Designing an antibody against a bacterial lipoyl-binding domain

The target is a lipoyl-binding domain-containing protein from bacteria, and the sequence here may be just one domain of it. The site spans strands and loops, mostly from a stretch at the start of the chain and another near its end.

Target sequence: MSGDGRVKAPIPGIVTQIFVQVGDAVTLGQPLLILEAMKMENQIRAPRDGTLASVNVSAGEGVTLGQLLVELA

The binder is an antibody Fv, made of heavy and light variable domains.

Starting design: VH: QVQLQQSGSEMARPGASVKLPCKASGDDFDYQDFHWVKQRHGHGPEWIGNIDTGTRTANYAEKFKNKVTLTVDRSSRTVYMHLSRLTSEDSAVYYCTRFDENTGLDYWGQGTSLTVSS VL: DILMTQTPLSLPVSLGDQASISCRSSQNLTFSDGLILLEWYLQRPGQSPKLLIYKASNRASGVPDRFSGSGSGTDFTLKISRVEAEDLGIYYCFQTLQLPLTFGGGTKLEIK

Modelled complex:
Amino acid sequence: MSGDGRVKAPIPGIVTQIFVQVGDAVTLGQPLLILEAMKMENQIRAPRDGTLASVNVSAGEGVTLGQLLVELA
Amino acid sequence: QVQLQQSGSEMARPGASVKLPCKASGDDFDYQDFHWVKQRHGHGPEWIGNIDTGTRTANYAEKFKNKVTLTVDRSSRTVYMHLSRLTSEDSAVYYCTRFDENTGLDYWGQGTSLTVSS
Amino acid sequence: DILMTQTPLSLPVSLGDQASISCRSSQNLTFSDGLILLEWYLQRPGQSPKLLIYKASNRASGVPDRFSGSGSGTDFTLKISRVEAEDLGIYYCFQTLQLPLTFGGGTKLEIK
């Protein structure tokens, strides 16, 4: 299994909204969730086309740098 | 277990570009997060940026955004740091290091000493 | 940017002494789940840095128990209970709470 579908937190922050669920088809650049840091919303986007294999975080959850957020199949 | 191999020394002239390799060993190359650190002689280290080898997603410190580009070559298991428009202020040791989400920068290359002079 | 300030800049010791190194951050390094995103590194002469302490107080694998980290909020301390020759070098604190990631300016531990 390639690591190119493992979407990790690029900055520490709070997950405020998740737009996807397991089984969703997504396209390159599609917003997957919002990570709020320093009062700024950061959209976390799909790094490629794929199908959501896992959602490893919940809305309201704090995440640290490099923490796995979602995984594409 | 990750080992990071960097070139020992690089020489360049002002205005040129260089491409510094960081070759990683291990089976999990596509799952890594490699960070780069600049250390000028007599100064503390500075974080440059990072790249995820799986997604190729990169972040850069603002002062390096127009100086540095990070790339991944999966076939050679190598991360490259490209430095452009070199000046004497780019003379430094450049480390590549692996970031582990739980512990931090746990494996380091031995550093590449870059000298920029006319 | 989070500024990391270390004191002292130079710490001369005799072998066997206790050493104490301070790091102060410009912002609280406590993450929302209570984790403290502060690390300590040792750079021995001619070597790359090595991770010593993560999350303020946890020793990295292979780090002797004479090293201990403490502190919270904006004030952190690294202590070495009995300095050995292999402990000489420059110590750096490092924060991972916010990009850009930032190091302290360093504390040089040296024989007096």
């Amino acid at each position: 299994m390639s690591g190119d579908g493992r979407v990790k937190a690029p900055i520490p922050g709070i997950v405020t909204q998740i737009f996807v669920q397991v089984g969703d088809a997504v396209t390159l650049g599609q917003p997957l969730l919002i990570l709020e840091a320093m009062k700024m919303e950061n959209q976390i986007r799909a790094p490629r086309d794929g199908t959501l294999a896992s959602v490893n975080v919940s809305a309201g959850e704090g995440v640290t740098l490099g923490q796995l957020l979602v995984e594409l199949a | 277990q990750v080992q990071l191999q960097q070139s020992g020394s690089e020489m360049a002239r002002p205005g040129a570009s260089v491409k510094l390799p960081c070759k990683a060993s291990g089976d999990d190359f596509d799952y890594q997060d490699f960070h780069w650190v600049k250390q000028r002689h007599g100064h503390g280290p500075e974080w440059i940026g990072n790249i995820d080898t799986g997604t190729r997603t990169a972040n850069y410190a603002e002062k390096f955004k127009n100086k540095v580009t990070l790339t991944v070559d999966r076939s050679s298991r190598t991360v490259y740091m490209h430095l452009s428009r070199l000046t004497s202020e780019d003379s430094a040791v450049y480390y590549c290091t692996r970031f582990d989400e739980n512990t931090g920068l746990d494996y380091w290359g031995q550093g590449t000493s870059l000298t920029v002079s006319s | 940017d989070i500024l990391m300030t270390q004191t002292p800049l130079s710490l001369p010791v005799s072998l066997g002494d206790q050493a104490s190194i301070s790091c102060r951050s410009s912002q609280n390094l406590t993450f929302s789940d209570g984790l403290i995103l502060l690390e300590w590194y040792l750079q021995r002469p001619g070597q790359s840095p090595k991770l010593l302490i993560y999350k303020a107080s946890n020793r990295a694998s292979g780090v002797p128990d004479r090293f201990s980290g403490s502190g919270s909020g904006t004030d952190f301390t690294l202590k070495i209970s009995r300095v050995e020759a292999e402990d000489l070098g420059i110590y750096y604190c490092f924060q991972t709470l916010q990009l850009p990631l930032t190091f302290g300016g360093g504390t040089k531990l040296e024989i007096k």

Residues are numbered sequentially along each chain, not by an antibody scheme. Every structure and binding outcome here is computed rather than measured. Each design makes one edit to the current lead, the best design so far.

Light S32, in CDR-L1, only grazes target I14 and G62. If light S32→H is made, would you expect a stronger or weaker binder?

Result: Stronger, by prediction, and this design becomes the current lead. Histidine packs against both residues, probably because its ring fills space that serine leaves empty.

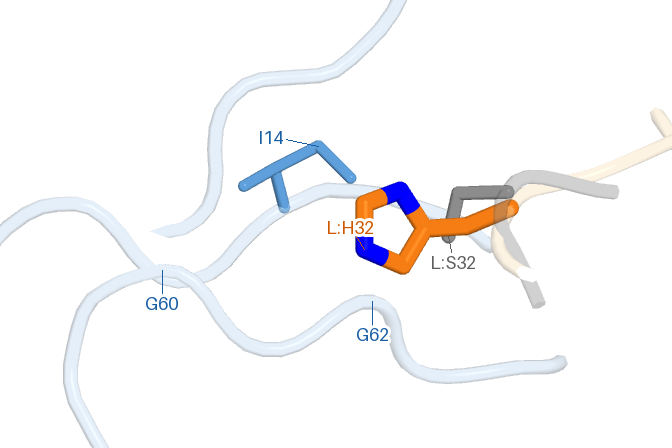
Light S32→H beside target I14, G60 and G62, with the old side chain gray, the new one orange and target residues blue. Throughout, dashed lines are the polar contacts of just the one model drawn; some don't hold up in repeat predictions, and the text doesn't count them.

Light L99, in CDR-L3, rests against target I11. Would light L99→Y hurt the binder's grip?

Result: Yes, predicted binding weakens greatly, and leucine stays. Tyrosine meets target L65 instead of I11. Elsewhere, light L37 gains target P12 and heavy Y31 loses target S2. The ring may be too bulky for leucine's place, shifting the interface.

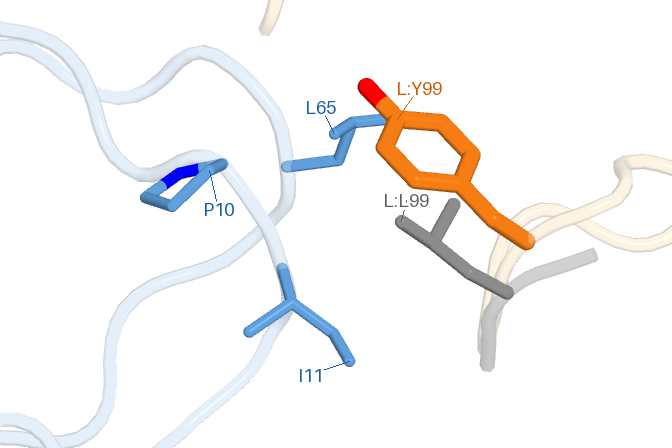
Light L99→Y with target P10, I11 and L65.

Light L37, in CDR-L1, sits against target T64. Where does light L37→M stand relative to the current lead?

Result: Behind it in predicted binding. Methionine still meets target T64, so the contacts do not explain the drop.

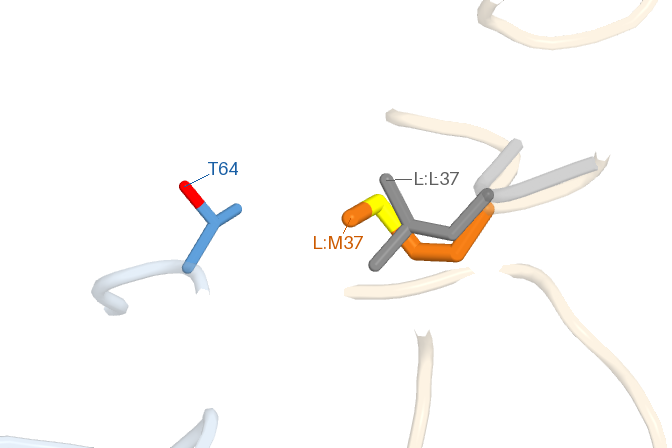
Light L37→M with target T64.

Heavy F99, in CDR-H3, makes a hydrophobic contact with target L65. Should you prioritize heavy F99→L when choosing binders to make?

Result: No, predicted binding falls. Leucine keeps the contact, but heavy T55 loses target D4. The larger, flatter phenylalanine may seat the antibody better.

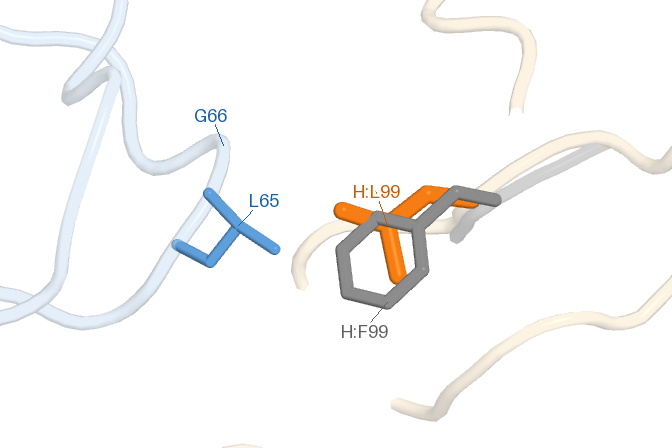
Heavy F99→L with target L65 and G66.

Heavy D30, in CDR-H1, just brushes target G3. If we swap in heavy D30→S, does the binder hold on any differently?

Result: Not really; the prediction is about the same, and aspartate stays. Serine lies against target S2 and hydrogen bonds to its backbone, while heavy Y31 loses that residue. The gain and loss may cancel, or this edge of the site may matter little.

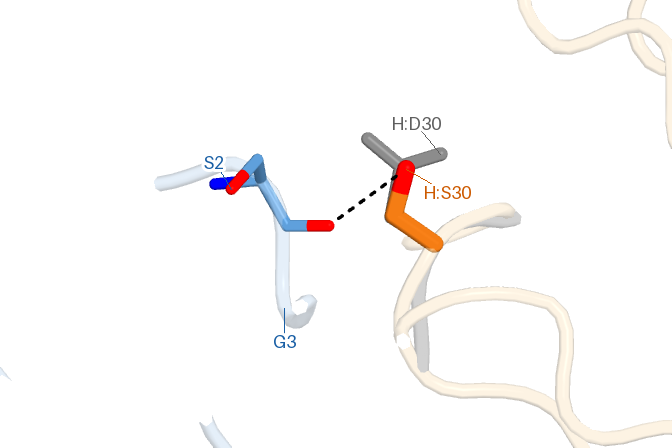
Heavy D30→S with target S2 and G3.

Light F31, in CDR-L1, lies across target P12, G13, G62, V63 and T64. With light F31→E, would you call the binder stronger or weaker?

Result: Far weaker in the prediction, so the edit is dropped. The variant cannot be placed reliably on the target, leaving its contacts unknown. A charged carboxylate is probably a poor substitute for a ring covering proline, glycine and valine.

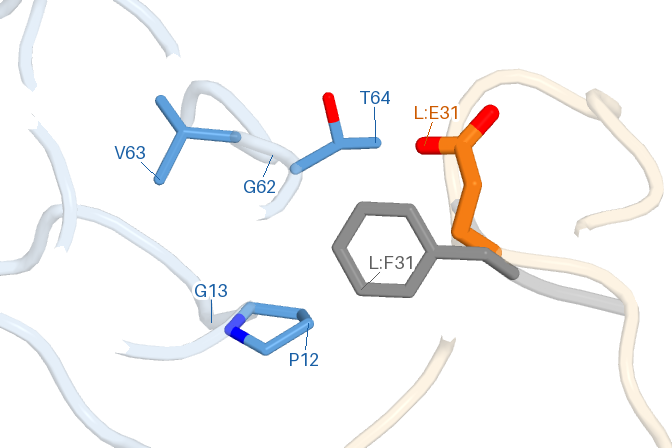
Light F31→E, overlaid on the earlier design's pose, with target P12, G13, G62, V63 and T64.

Heavy E101, in CDR-H3, hydrogen bonds to the backbone of target Q67. Would heavy E101→H loosen the binder's grip?

Result: No, it is predicted to improve it, and the edit joins light H32 in the current lead. Histidine hydrogen bonds to target T64 through both backbone and side chain, and settles against target G66 and Q67. A shorter polar side chain with no negative charge may fit this loop better.

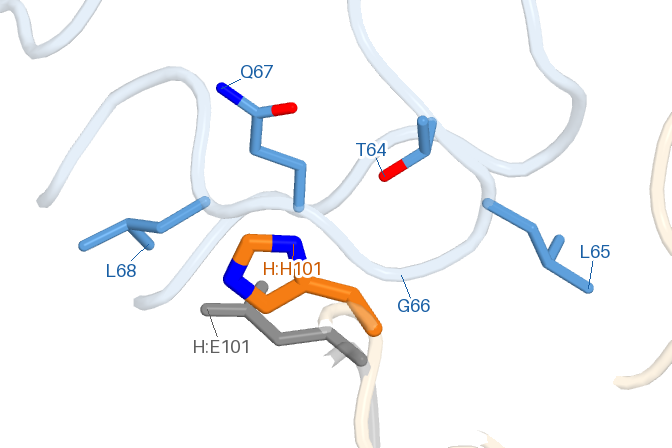
Heavy E101→H with target T64 through L68.

Light L97, in CDR-L3, has only a glancing contact with target P12. Where would you place light L97→D against the current lead?

Result: Behind it, as modelled. Aspartate hardly touches target P12 either, so the contacts offer no explanation. A charge so near a nonpolar patch may be costly.

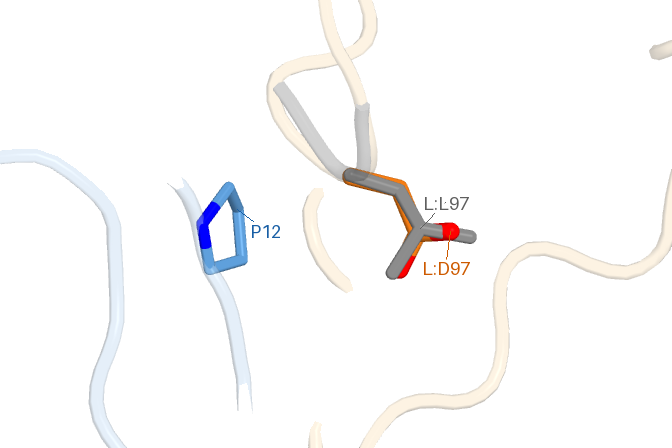
Light L97→D with target P12.

Light F31 covers the patch formed by target P12, G13 and G62 through T64. Does light F31→S deserve priority?

Result: No, computed binding falls sharply. Serine finds no lasting contact, and light H32 loses a hydrogen bond to the backbone of target G60. Light D33 comes against target G62, close to the like charge of target E61. Without the ring, the loop seems to settle less favorably.

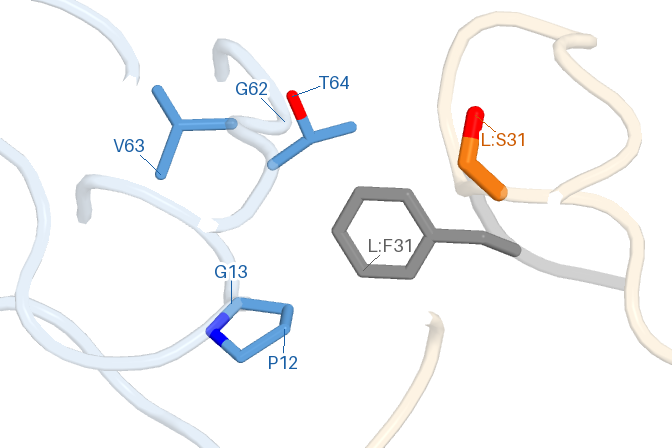
Light F31→S with target P12, G13, G62, V63 and T64.

Heavy G54, in CDR-H2, scarcely reaches target G3 and D4. Does heavy G54→L change the binder's hold?

Result: Yes, its predicted hold weakens, and glycine stays. Leucine contacts target D4, G5, R6 and P47, but heavy T55 loses target D4 and P47, and light F31 loses target P12. The added side chain appears to displace existing packing.

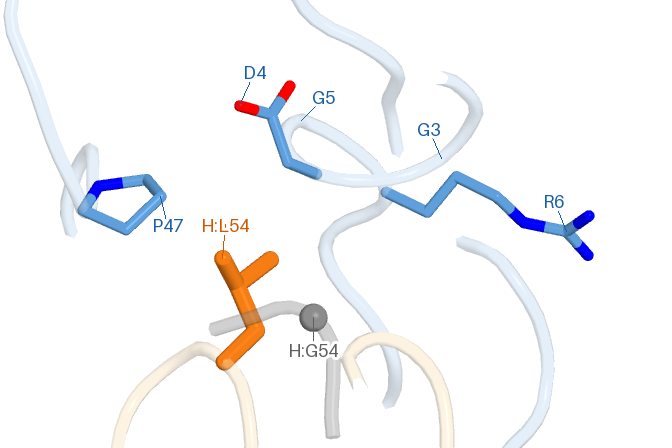
Heavy G54→L with target G3 through R6 and P47.

In the current lead, heavy N59 of CDR-H2 only skims target P10. Would heavy N59→V give a stronger or weaker binder?

Result: Stronger, as computed, and the edit is carried forward with light H32 and heavy H101. Valine also makes little contact with target P10, but heavy D33 now packs against target K8 and forms a salt bridge with it. The benefit is probably indirect, through the seating of nearby loops.

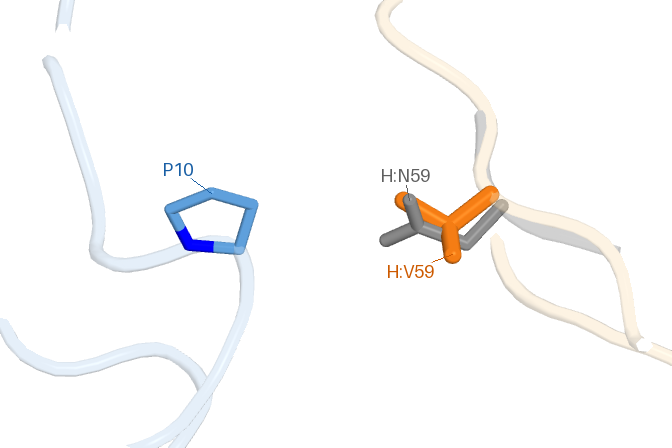
Heavy N59→V with target P10.

Heavy T55, in CDR-H2, leans on target D4 and P47. Would heavy T55→I hurt the grip?

Result: No, binding is expected to hold steady, and threonine stays. Isoleucine touches the same residues, suggesting that their shared branched shape matters more than the hydroxyl.

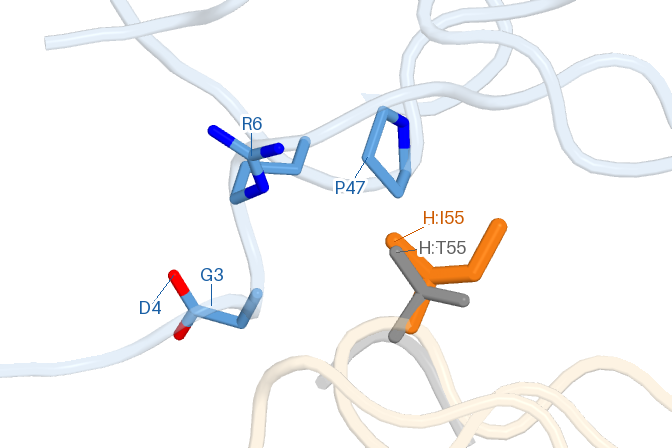
Heavy T55→I with target G3, D4, R6 and P47.

Heavy H101 hydrogen bonds to target T64 and rests on target G66 and Q67. Where does heavy H101→N stand beside the current lead?

Result: About level in predicted binding, so histidine stays. Asparagine keeps these contacts and adds a hydrogen bond to the backbone of target L65. Compact size and hydrogen bonding seem to count here, with no need for a ring.

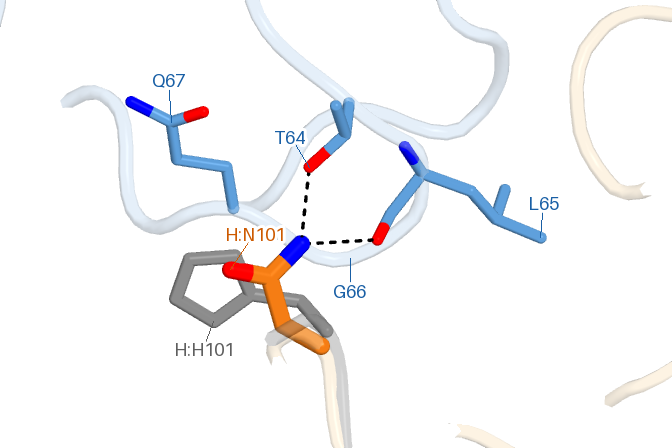
Heavy H101→N with target T64 through Q67.

Heavy D52, in CDR-H2, packs against target K8 and forms a salt bridge with it. Should heavy D52→N be high on your list?

Result: No, predicted binding declines. Asparagine barely reaches the lysine, and heavy D33 loses its packing there too. Because asparagine is close to aspartate in size, the missing charge is the likely cause.

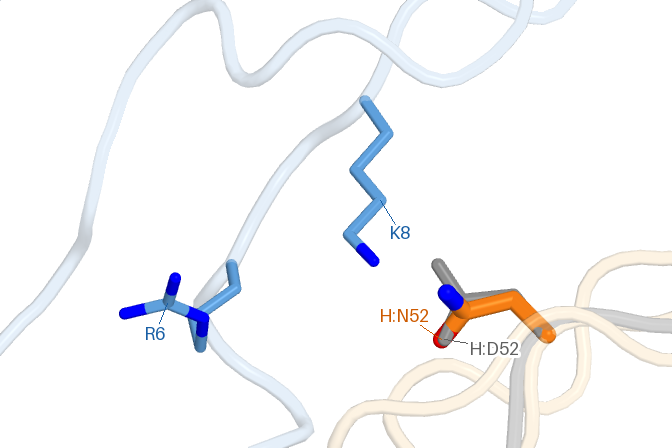
Heavy D52→N with target R6 and K8.

Heavy G54 has only faint contact with target G3 and D4. If we swap in heavy G54→D, does the binder hold on differently?

Result: Yes, its modelled hold is much weaker. Aspartate contacts target D4 and R6 and hydrogen bonds to the backbone of target G5 and R6. However, heavy D52 loses its salt bridge to target K8, heavy Y31 loses target G3, and heavy T55 loses target D4. Making room for a side chain apparently costs more than the new bonds return.

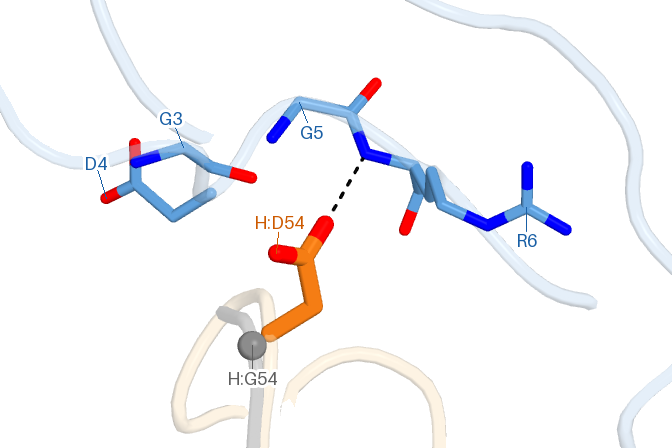
Heavy G54→D with target G3 through R6.

Heavy D30 lies at the fringe of the site, grazing target G3. Would you call heavy D30→E stronger or weaker?

Result: Neither; predicted binding is comparable, and the current lead stands. Glutamate only brushes target S2 and G3, consistent with a position that contributes little.

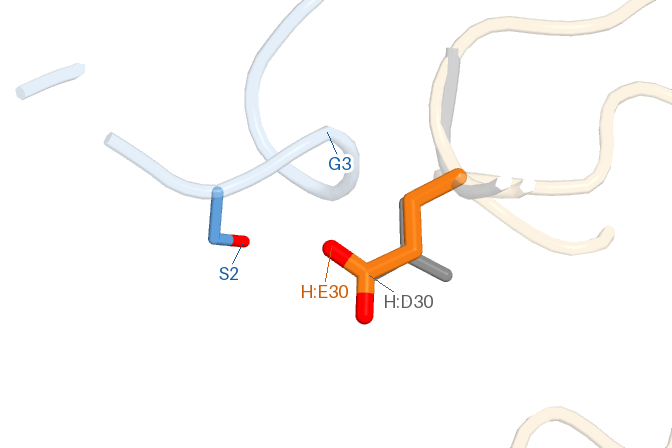
Heavy D30→E with target S2 and G3.

Heavy G54 sits just within reach of target G3 and D4. Would heavy G54→P harm the binder's grip?

Result: Yes, predicted binding drops steeply. Proline presses on both residues, but heavy D33 loses its packing and salt bridge with target K8, and heavy T55 loses target D4. As with leucine and aspartate, the loop seems to need glycine's small size or backbone freedom.

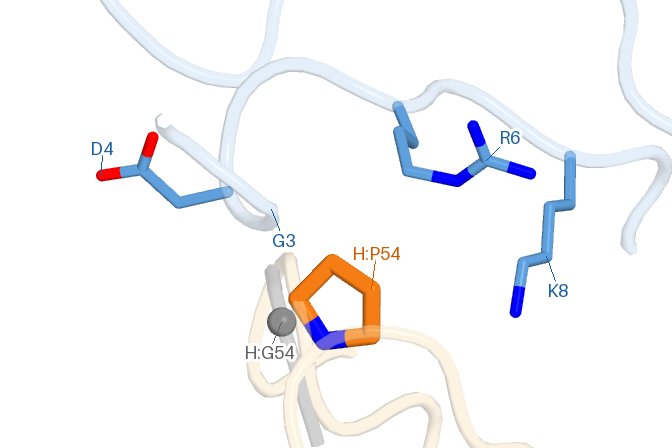
Heavy G54→P with target G3, D4, R6 and K8.

Light F31 spans target P12, G13, G62, V63 and T64. Where does light F31→V stand relative to the current lead?

Result: Far behind in the prediction. Valine merely grazes target P12, which light L37 now contacts. Light H32 loses target G62 and its hydrogen bond to target G60, and heavy D33 loses its packing on target K8. Being hydrophobic seems insufficient without the ring's breadth.

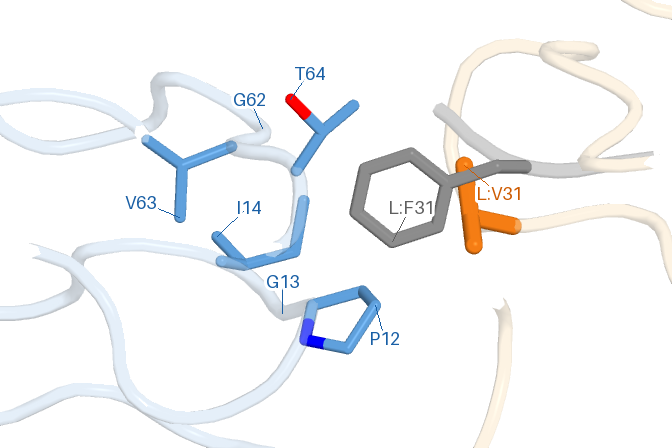
Light F31→V with target P12 through I14 and G62 through T64.

The best design overall combines light S32→H, heavy E101→H and heavy N59→V. It is predicted to bind far better than the starting design, and its interface is modelled with confidence.

Final design: VH: QVQLQQSGSEMARPGASVKLPCKASGDDFDYQDFHWVKQRHGHGPEWIGNIDTGTRTAVYAEKFKNKVTLTVDRSSRTVYMHLSRLTSEDSAVYYCTRFDHNTGLDYWGQGTSLTVSS VL: DILMTQTPLSLPVSLGDQASISCRSSQNLTFHDGLILLEWYLQRPGQSPKLLIYKASNRASGVPDRFSGSGSGTDFTLKISRVEAEDLGIYYCFQTLQLPLTFGGGTKLEIK

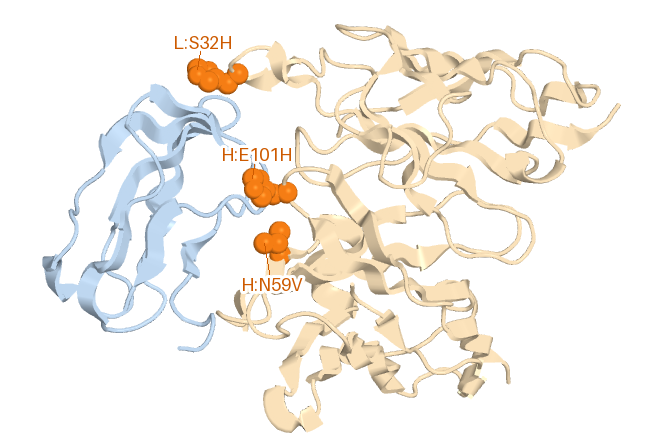
The whole final complex, with the target pale blue, the binder pale orange and side chains that differ from the start as orange spheres.

On the light chain, the predictions favor a broad aromatic ring at position 31, over target P12, G13 and G62 through T64; charged, small and branched replacements all fare far worse. Histidine at light 32 extends the contact to target I14 and G60. Leucine is preferred to tyrosine at light 99, against target I11, to methionine at light 37 and to aspartate at light 97.

On the heavy chain, they favor aspartates at 52 and, by inference, 33 around target K8, with valine at 59 apparently helping indirectly. Heavy 99 does better with phenylalanine against target L65, and heavy 101 with a compact hydrogen-bonding side chain, histidine or asparagine, at target T64. Heavy Y31, light Q98 and light L101 also line the interface but are untested, while heavy 30 and 55 tolerate the edits tried.

Above all, the predictions advise against removing the ring at light 31, adding one at light 99, or replacing glycine at heavy 54, where every side chain tried gains contacts of its own while disrupting others.